Side-chain replacements in a minibinder against an AbrB/MazE/SpoVT family protein

The target is an AbrB/MazE/SpoVT family DNA-binding domain-containing protein from Halobacteria.

Target sequence: MSEDAGVVTISKNGSVTIPAEVREVLSVKDQEALLRLPHVEVAERSDGGSSDRVESAGIVKMSEEGVVVIPVEVRTLLGIKGEKTYIRLKNISVGKKLSGGDGSE

Starting minibinder: GISPLTAFFLIVQGLVPMRSFTMEEQEEVLEVGFKRYGRVAIDAAFASQNYYNAKVDAEDDPSPESKRRKKRTGRKYEKDKAKLMAEVRRQQ

This is the structural model for those sequences.
């Protein structure tokens, strides 16, 4: 199951908050999770065009608060290192679970 | 070829960035580390990546804020790596 987060804000240090509605649809609300981020692109704002640069962030760890960090190599390739700006995230899916199978059943 | 467990320790030691592997390879490496050492493996791997990111960011933009983040991520990394190495020793 994958979900698009649309346009989100990225901080100068690469931190991004995954929207709460996306976390709810993916069933990862209020918990740490590994996410697959195969599609990160710059969200064009100033010239009205769309970015043609797309990078995979690979596997990222999301905090209970929904925060992930986009790797510096990805930010460098996208040309947004050191910038507070906007990016578009598509096809987010949940990675392998971090629990050792200690389920309630 | 390099085993997923060897790749895991290269990532933790900061010798190879996680992004240099494909997503499928990253997932395998994290899974092998997790199956062998549990949560401390995941924490150490991402603490290493966070510290690497912070080092590069502070090198490119040396501000009081970036230097504080480099210090913070560095301390977190040393703490998380020590927990992993304690688990490695416990299993030996």
């Amino acid at each position: 199951m994958s979900e698009d987060a649309g346009v989100v804000t990225i901080s100068k240090n690469g931190s991004v908050t995954i929207p709460a509605e996306v976390r709810e649809v993916l069933s990862v609300k209020d918990q740490e999770a590994l996410l697959r981020l195969p599609h990160v692109e710059v969200a064009e704002r100033s010239d009205g065009g769309s970015s043609d640069r797309v990078e995979s962030a690979g596997i990222v760890k999301m905090s209970e608060e929904g925060v992930v960090v986009i790797p510096v190599e990805v930010r460098t390739l996208l040309g947004i290192k050191g910038e507070k700006t906007y990016i578009r995230l598509k096809n987010i899916s949940v990675g392998k679970k971090l629990s050792g199978g200690d389920g309630s059943e | 070829g390099i085993s997923p467990l060897t790749a895991f320790f290269l990532i933790v030691q900061g010798l190879v960035p996680m992004r240099s592997f494909t997503m499928e390879e990253q997932e395998e490496v994290l899974e092998v580390g997790f199956k062998r050492y549990g949560r401390v493996a995941i924490d150490a791997a991402f603490a290493s990546q966070n510290y690497y990111n912070a080092k590069v960011d502070a090198e490119d933009d040396p501000s009081p804020e970036s230097k504080r983040r480099k210090k913070r991520t560095g301390r977190k990394y040393e703490k998380d790596k020590a927990k992993l190495m304690a688990e490695v020793r416990r299993q030996q």

All structures and outcomes here are computed, not measured, with each binding change reflecting how a prediction model rates that variant's interface.

Trial 1 combines M23H and D57E, and the variant scores far below the starting design. In the binder's second helix, M23 lies against target residues R36, L37, P38, G58 and I59. Histidine hydrogen bonds to R36 and still touches I59, but lets go of the rest. In the third helix, E57 keeps the salt bridge to target R75 and adds contact with V72. The lost packing at position 23 looks the likelier cause, although the two replacements are not separated here.

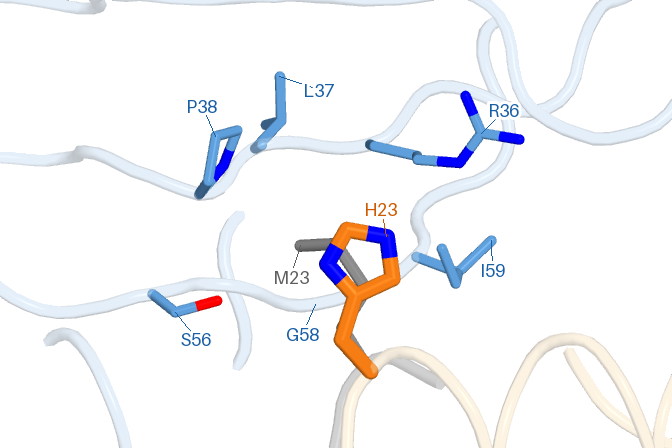
M23H beside target R36, L37, P38, G58 and I59, with the old side chain in gray, the new one in orange and target residues in blue. Dashes in these pictures mark polar contacts in a single prediction; only those that persist from model to model count as bonds in the text.

Trial 2 makes D60E, which is predicted to be harmless. Either acid at this third-helix position rests against target K81 and forms a salt bridge with it. A flexible lysine can plausibly accommodate the extra methylene. With nothing gained, the starting design remains the parent sequence, the best design so far and the base for the next trial.

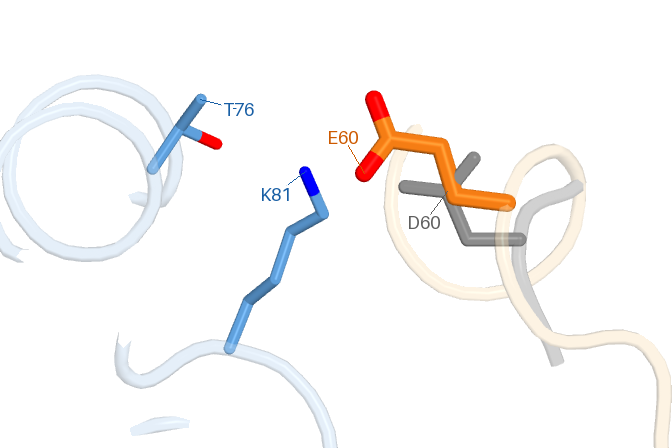
D60E with target T76 and K81.

In trial 3, M23Y ranks far lower than the parent sequence. Tyrosine still meets target R36, P38, G58 and I59, and it hydrogen bonds to S56 and the backbone of L37. However, the packing against L37 goes, and binder R19 loses contact with target E73. A rigid ring may fit this surface less well than a pliable methionine, at a cost the new hydrogen bonds do not repay.

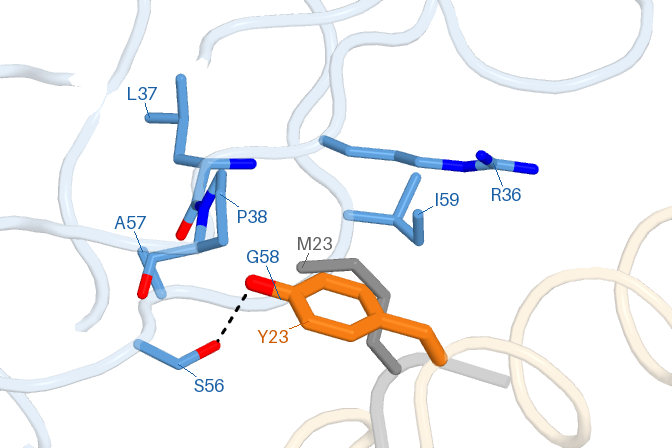
M23Y among target R36, L37, P38, S56, G58 and I59.

Trial 4, V56K, scores about level with the parent sequence. Lysine touches target V72 from the third helix just as valine does, presumably through the hydrocarbon part of its side chain. Nearby, binder Y52 gains packing and a hydrogen bond with target E73, while binder R19 loses its contact there. The exchange brings no net predicted benefit, and V56 stays.

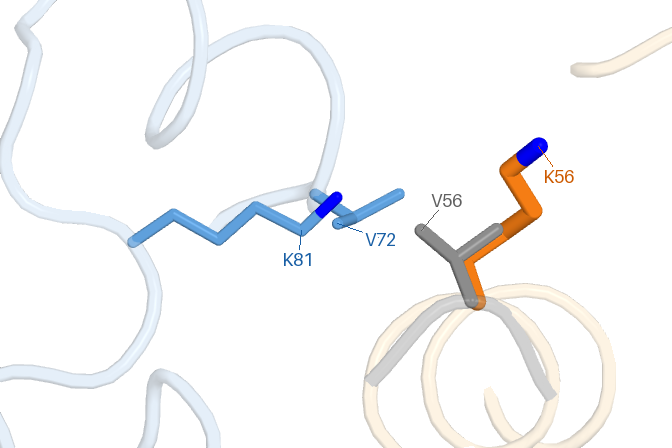
V56K next to target V72 and K81.

Trial 5 pairs M18L with N53D and leaves predicted binding essentially unchanged. Binder position 18 is in a loop and only grazes target I59 with either side chain. In the third helix, D53 reproduces the asparagine's contacts with target P71 and V72, including a hydrogen bond to the V72 backbone. Elsewhere, binder R69 comes near the similarly charged target R75, and binder E27 loses its hydrogen bond to the backbone of target K96, with no evident net cost. Neither replacement is kept.

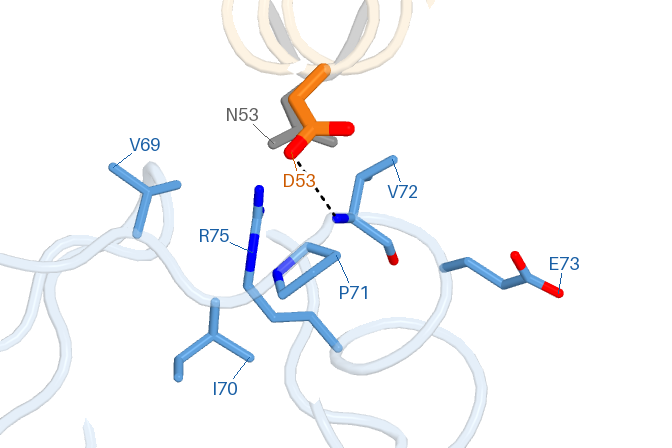
N53D alongside target P71, V72, E73 and R75.

Trial 6 tries M23Q, which is predicted to impair binding. Glutamine retains target R36, G58 and I59 but no longer reaches L37 or P38. Since it is unbranched and about as long as methionine, the result suggests that shape alone is not enough. An amide is a poorer partner than a thioether for nonpolar leucine and proline.

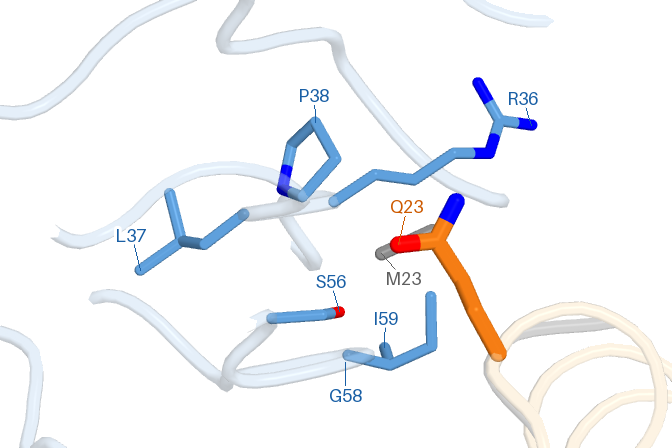
M23Q with target R36, L37, P38, G58 and I59.

With M18Y in trial 7, the design is less likely to bind, by the model. Where methionine merely brushes target I59, tyrosine hydrogen bonds to its backbone. That looks like a gain, so the contacts do not explain the drop.

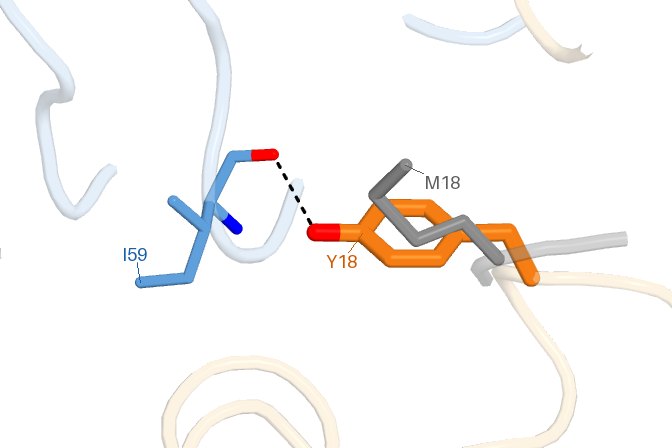
M18Y near target I59.

Trial 8 brings M23L together with R69D and scores below the parent sequence. Leucine holds on to target R36, P38 and I59 but gives up L37 and G58. In the binder's fourth helix, R69 lies against target N13, which the shorter aspartate hardly reaches. Both replacements thin the interface, so either could be responsible.

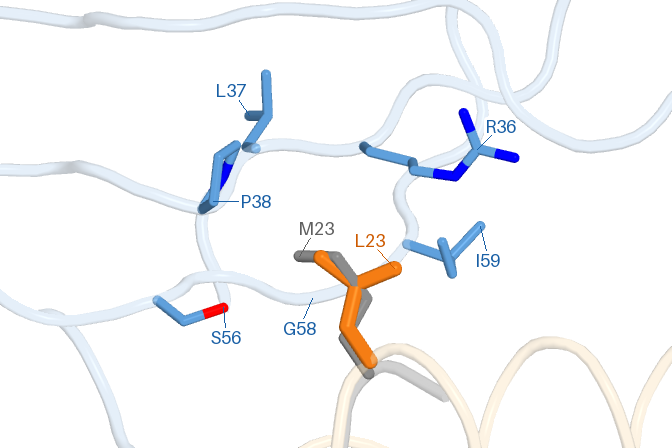
M23L facing target R36, L37, P38, G58 and I59.

In trial 9, I42L is predicted to be harmful. Both isomers contact target L98 from the third helix, and no lost contact accounts for the result. Moving the branch one carbon outward may make the fit less snug, but that is only an inference.

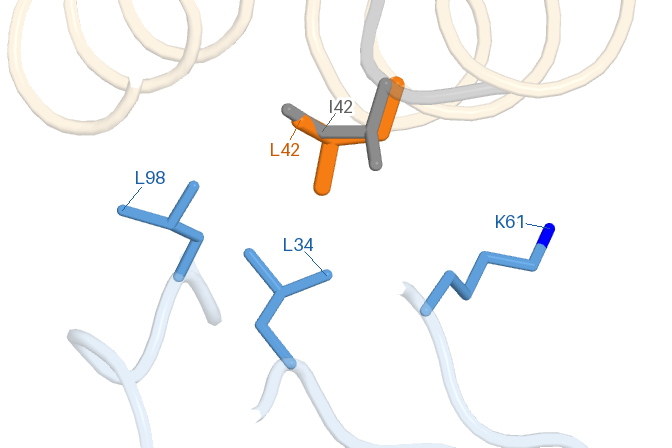
I42L with target L34, K61 and L98.

Trial 10 makes D43S and ranks alongside the parent sequence. This third-helix aspartate forms a salt bridge with target K61 but also sits close to the negatively charged target E32. Serine has no lasting contact with the target. An attraction and a repulsion vanish together and may roughly cancel, which is a reason to judge a salt bridge along with its neighbouring charges. D43 is retained.

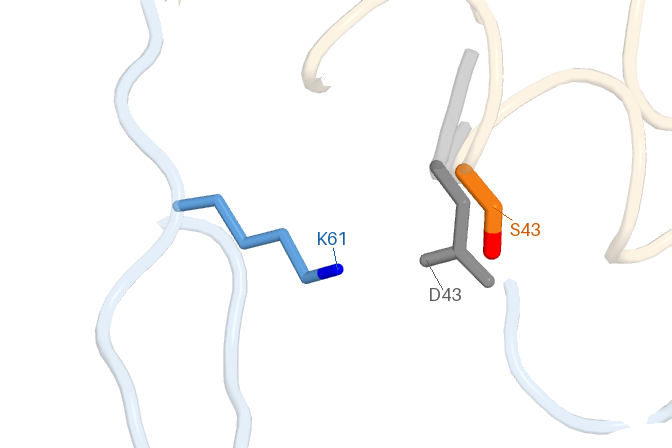
D43S beside target K61.

Trial 11 combines M23I and V56K, and the pair ranks lower than the parent sequence. Isoleucine touches target R36, P38 and G58 but misses L37 and I59. Binder K56 again contacts target V72, and binder R19 again loses target E73. Because V56K made no difference alone, M23I is the probable cause. Isoleucine is hydrophobic, but its short, branched side chain apparently cannot span the patch that methionine covers.

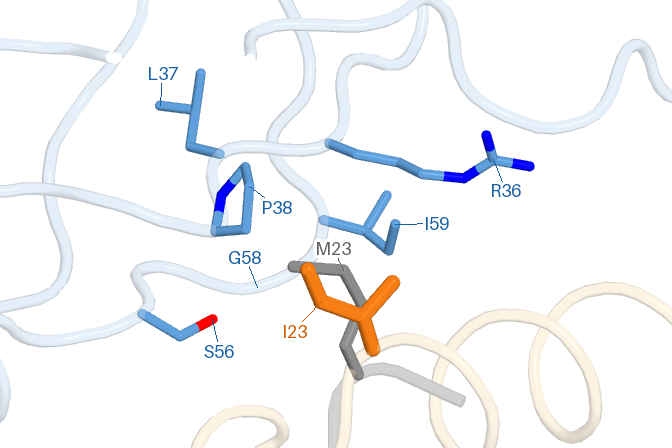
M23I against target R36, L37, P38, G58 and I59.

In trial 12, I42V with F46H is predicted to impair binding severely. V42 still meets target L98. One helical turn along, binder F46 covers target L34, I59, V60 and K61, whereas histidine keeps only L34 and K61. The salt bridges from binder R39 to target E32 and from binder D43 to target K61 also disappear, as does the packing of binder N53 against target V72. A smaller, polar ring seems ill suited to this largely hydrophobic strand surface, though I42V may share the blame.

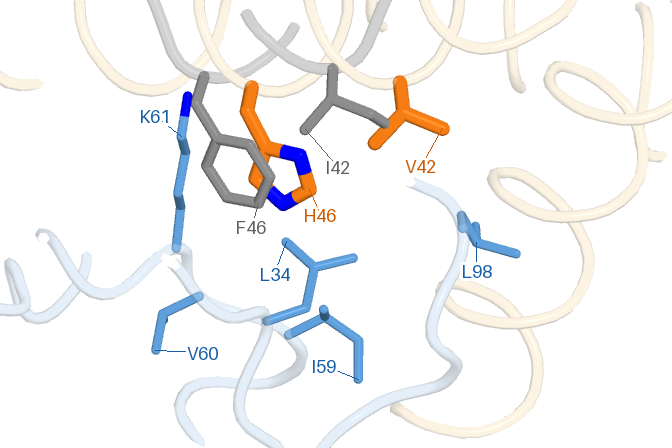
F46H and I42V with target L34, I59, V60, K61 and L98.

Trial 13 pairs R19S with D57E and scores far above the parent sequence. From its loop, binder R19 forms a salt bridge with target E55, hydrogen bonds to the S56 backbone and leans on E73 and V74. Serine trades these for contact with target P71. E57 preserves the salt bridge to target R75. Meanwhile, binder Q26 gains packing against target I59, and binder Y52 gains packing and a hydrogen bond with target E73.

Removing the bulky arginine may let the helices settle better, despite the interactions it takes away. Neither replacement is tested alone, however, so the credit belongs to the pair. The Y52 contacts are unlikely to be the whole explanation, since they also appear in trial 4 without a benefit. Both replacements enter the parent sequence.

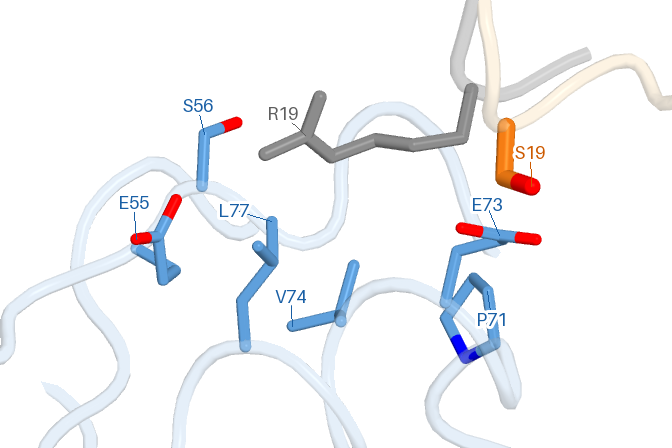
R19S among target E55, S56, P71, E73 and V74.

Trial 14 adds M23L and N53I, making the design much less likely to bind than the new parent sequence, by the model. Leucine reaches target R36, P38, G58 and I59 this time, but again misses L37. I53 touches target P71 in place of V72, and its side chain cannot supply the hydrogen bond that asparagine makes to the V72 backbone. Binder Q26 also loses its packing against target I59. The damage could come from either site or both.

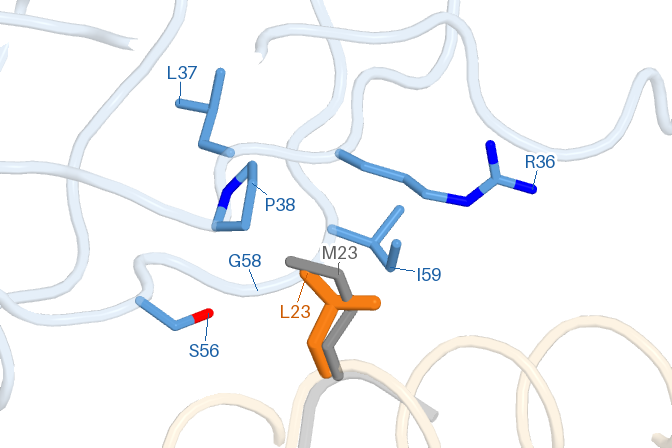
M23L with target R36, L37, P38, G58 and I59.

In trial 15, Y52N is predicted to improve binding. The third-helix tyrosine lies against target V72 and E73 and hydrogen bonds to E73, while asparagine keeps only the hydrogen bond. New contacts appear between binder P17 and target E73, binder F34 and target S99, and binder Q49 and target P71. A compact polar residue seems to provide the useful interaction while leaving room for other residues to approach. Y52N joins R19S and D57E in the parent sequence.

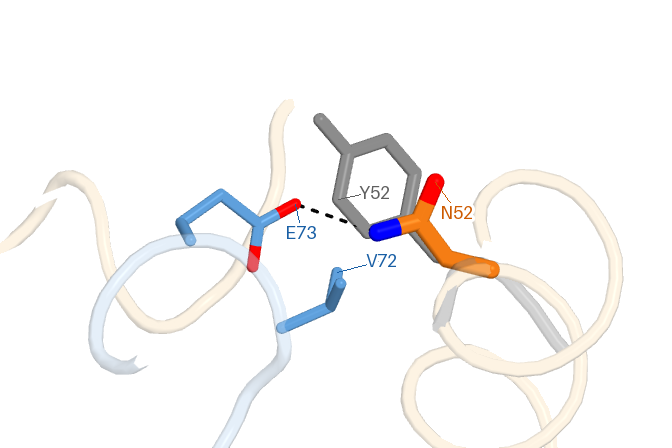
Y52N beside target V72 and E73.

Trial 16, Q26N with I42V, ranks far lower than the parent sequence. From the second helix, Q26 rests against target I59 and hydrogen bonds to its backbone. Asparagine has the same amide on a shorter stem and scarcely reaches I59. V42 keeps target L98, but binder S19, M23 and E27 lose their packing against target P71, L37 and K96, respectively. The shortened reach at position 26 is a plausible cause, although the earlier I42L result warns that position 42 can matter even when its contact survives.

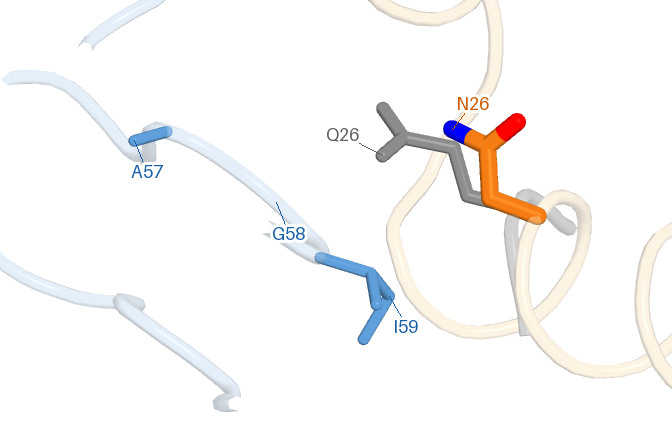
Q26N along target A57, G58 and I59.

Trial 17 tests M18L alone, and it scores about the same as the parent sequence. Both side chains only skim target I59, as in trial 5. This loop position appears to accept an aliphatic residue of similar size more readily than tyrosine. M18 stays.

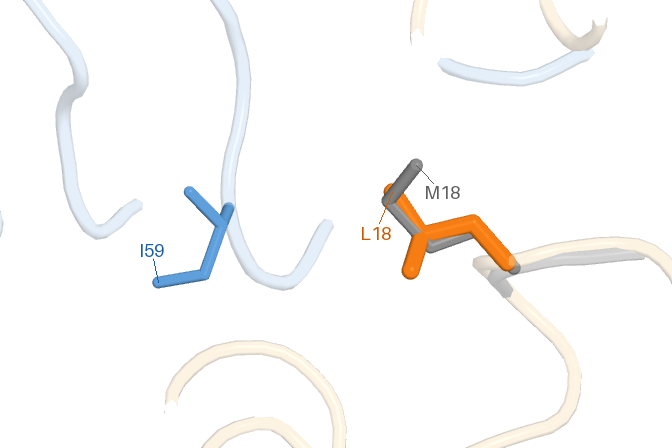
M18L near target I59.

In trial 18, E28A is predicted to be harmless. Although it sits next to the interface residue E27 in the binder's second helix, neither glutamate nor alanine makes a persistent contact with the target. There is no interaction to lose or gain, and the replacement is not carried forward.

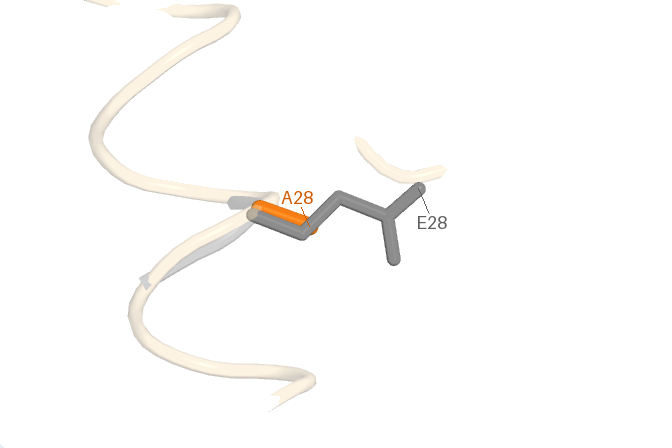
E28A, with no target residue close enough to be drawn.

Trial 19 combines E31Q and F46M and scores below the parent sequence. Neutralizing E31 in the second helix removes its salt bridge to target K96. M46 still covers target L34, V60 and K61 but, like histidine earlier, misses I59. Binder S19, M23 and E27 also lose packing against target P71, I59 and K96, respectively. In return, binder F34 meets target K96, and binder R39 and Q49 hydrogen bond to the backbones of target L98 and I59. These gains apparently fall short, and the effects of the lost charge and the lost ring cannot be separated.

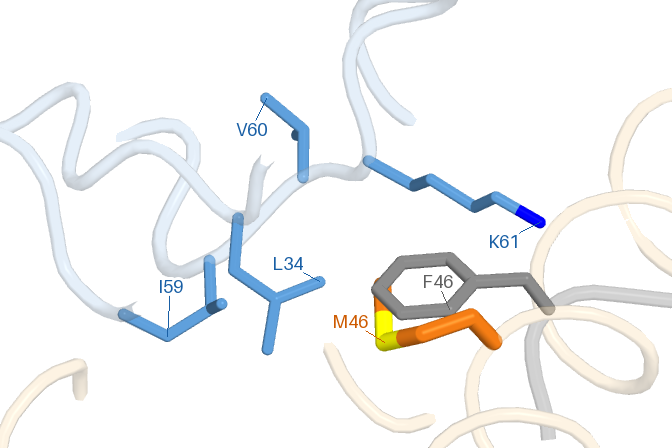
F46M with target L34, I59, V60 and K61.

The best design overall comes from trial 15 and carries R19S, Y52N and D57E. It ranks far higher than the starting design, and the model is confident in its interface.

Final sequence: GISPLTAFFLIVQGLVPMSSFTMEEQEEVLEVGFKRYGRVAIDAAFASQNYNNAKVEAEDDPSPESKRRKKRTGRKYEKDKAKLMAEVRRQQ

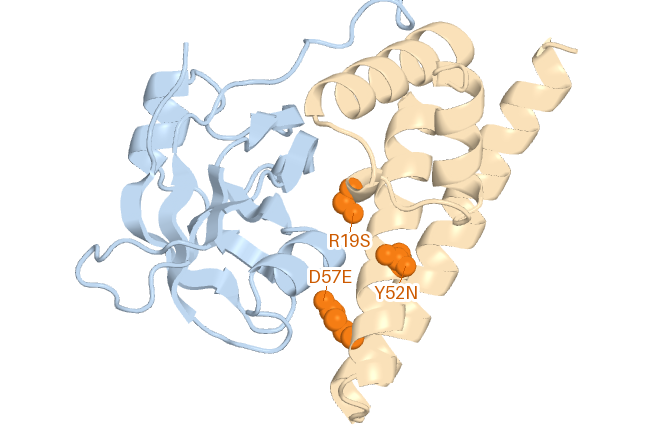
The final complex, with the target in pale blue, the binder in pale orange and the side chains that differ from the start as orange spheres.

For this target, the predictions favor a closely fitted hydrophobic centre around target I59. Binder position 23 does best with the long, flexible, nonpolar methionine, the only residue tried there that packs against target L37. Phenylalanine at 46 covers target L34 and I59 through K61, though its alternatives were tested only in pairs. Isoleucine is preferred at 42, against target L98. Binder L30 and F34 extend this surface but were never varied.

Around that centre, the favored design has amides that reach the target backbone, with binder Q26 bonding to I59 and binder N53 to V72, where aspartate also appears acceptable. Acids at binder positions 27, 31, 57 and 60 pair with target R36, K96, R75 and K81. Near target P71 through E73, the predictions lean toward compact polar side chains, namely asparagine at 52 and serine at 19, the latter tested only together with E57.

The predictions argue against rings, branching or added polarity at binder position 23, leucine at 42 and tyrosine at 18. On the less certain evidence of paired replacements, they also discourage shortening Q26, neutralizing E31, giving up the phenyl ring at 46, making 53 nonpolar or putting an acid at 69. An extra hydrogen bond is not expected to make up for poorer packing at the centre.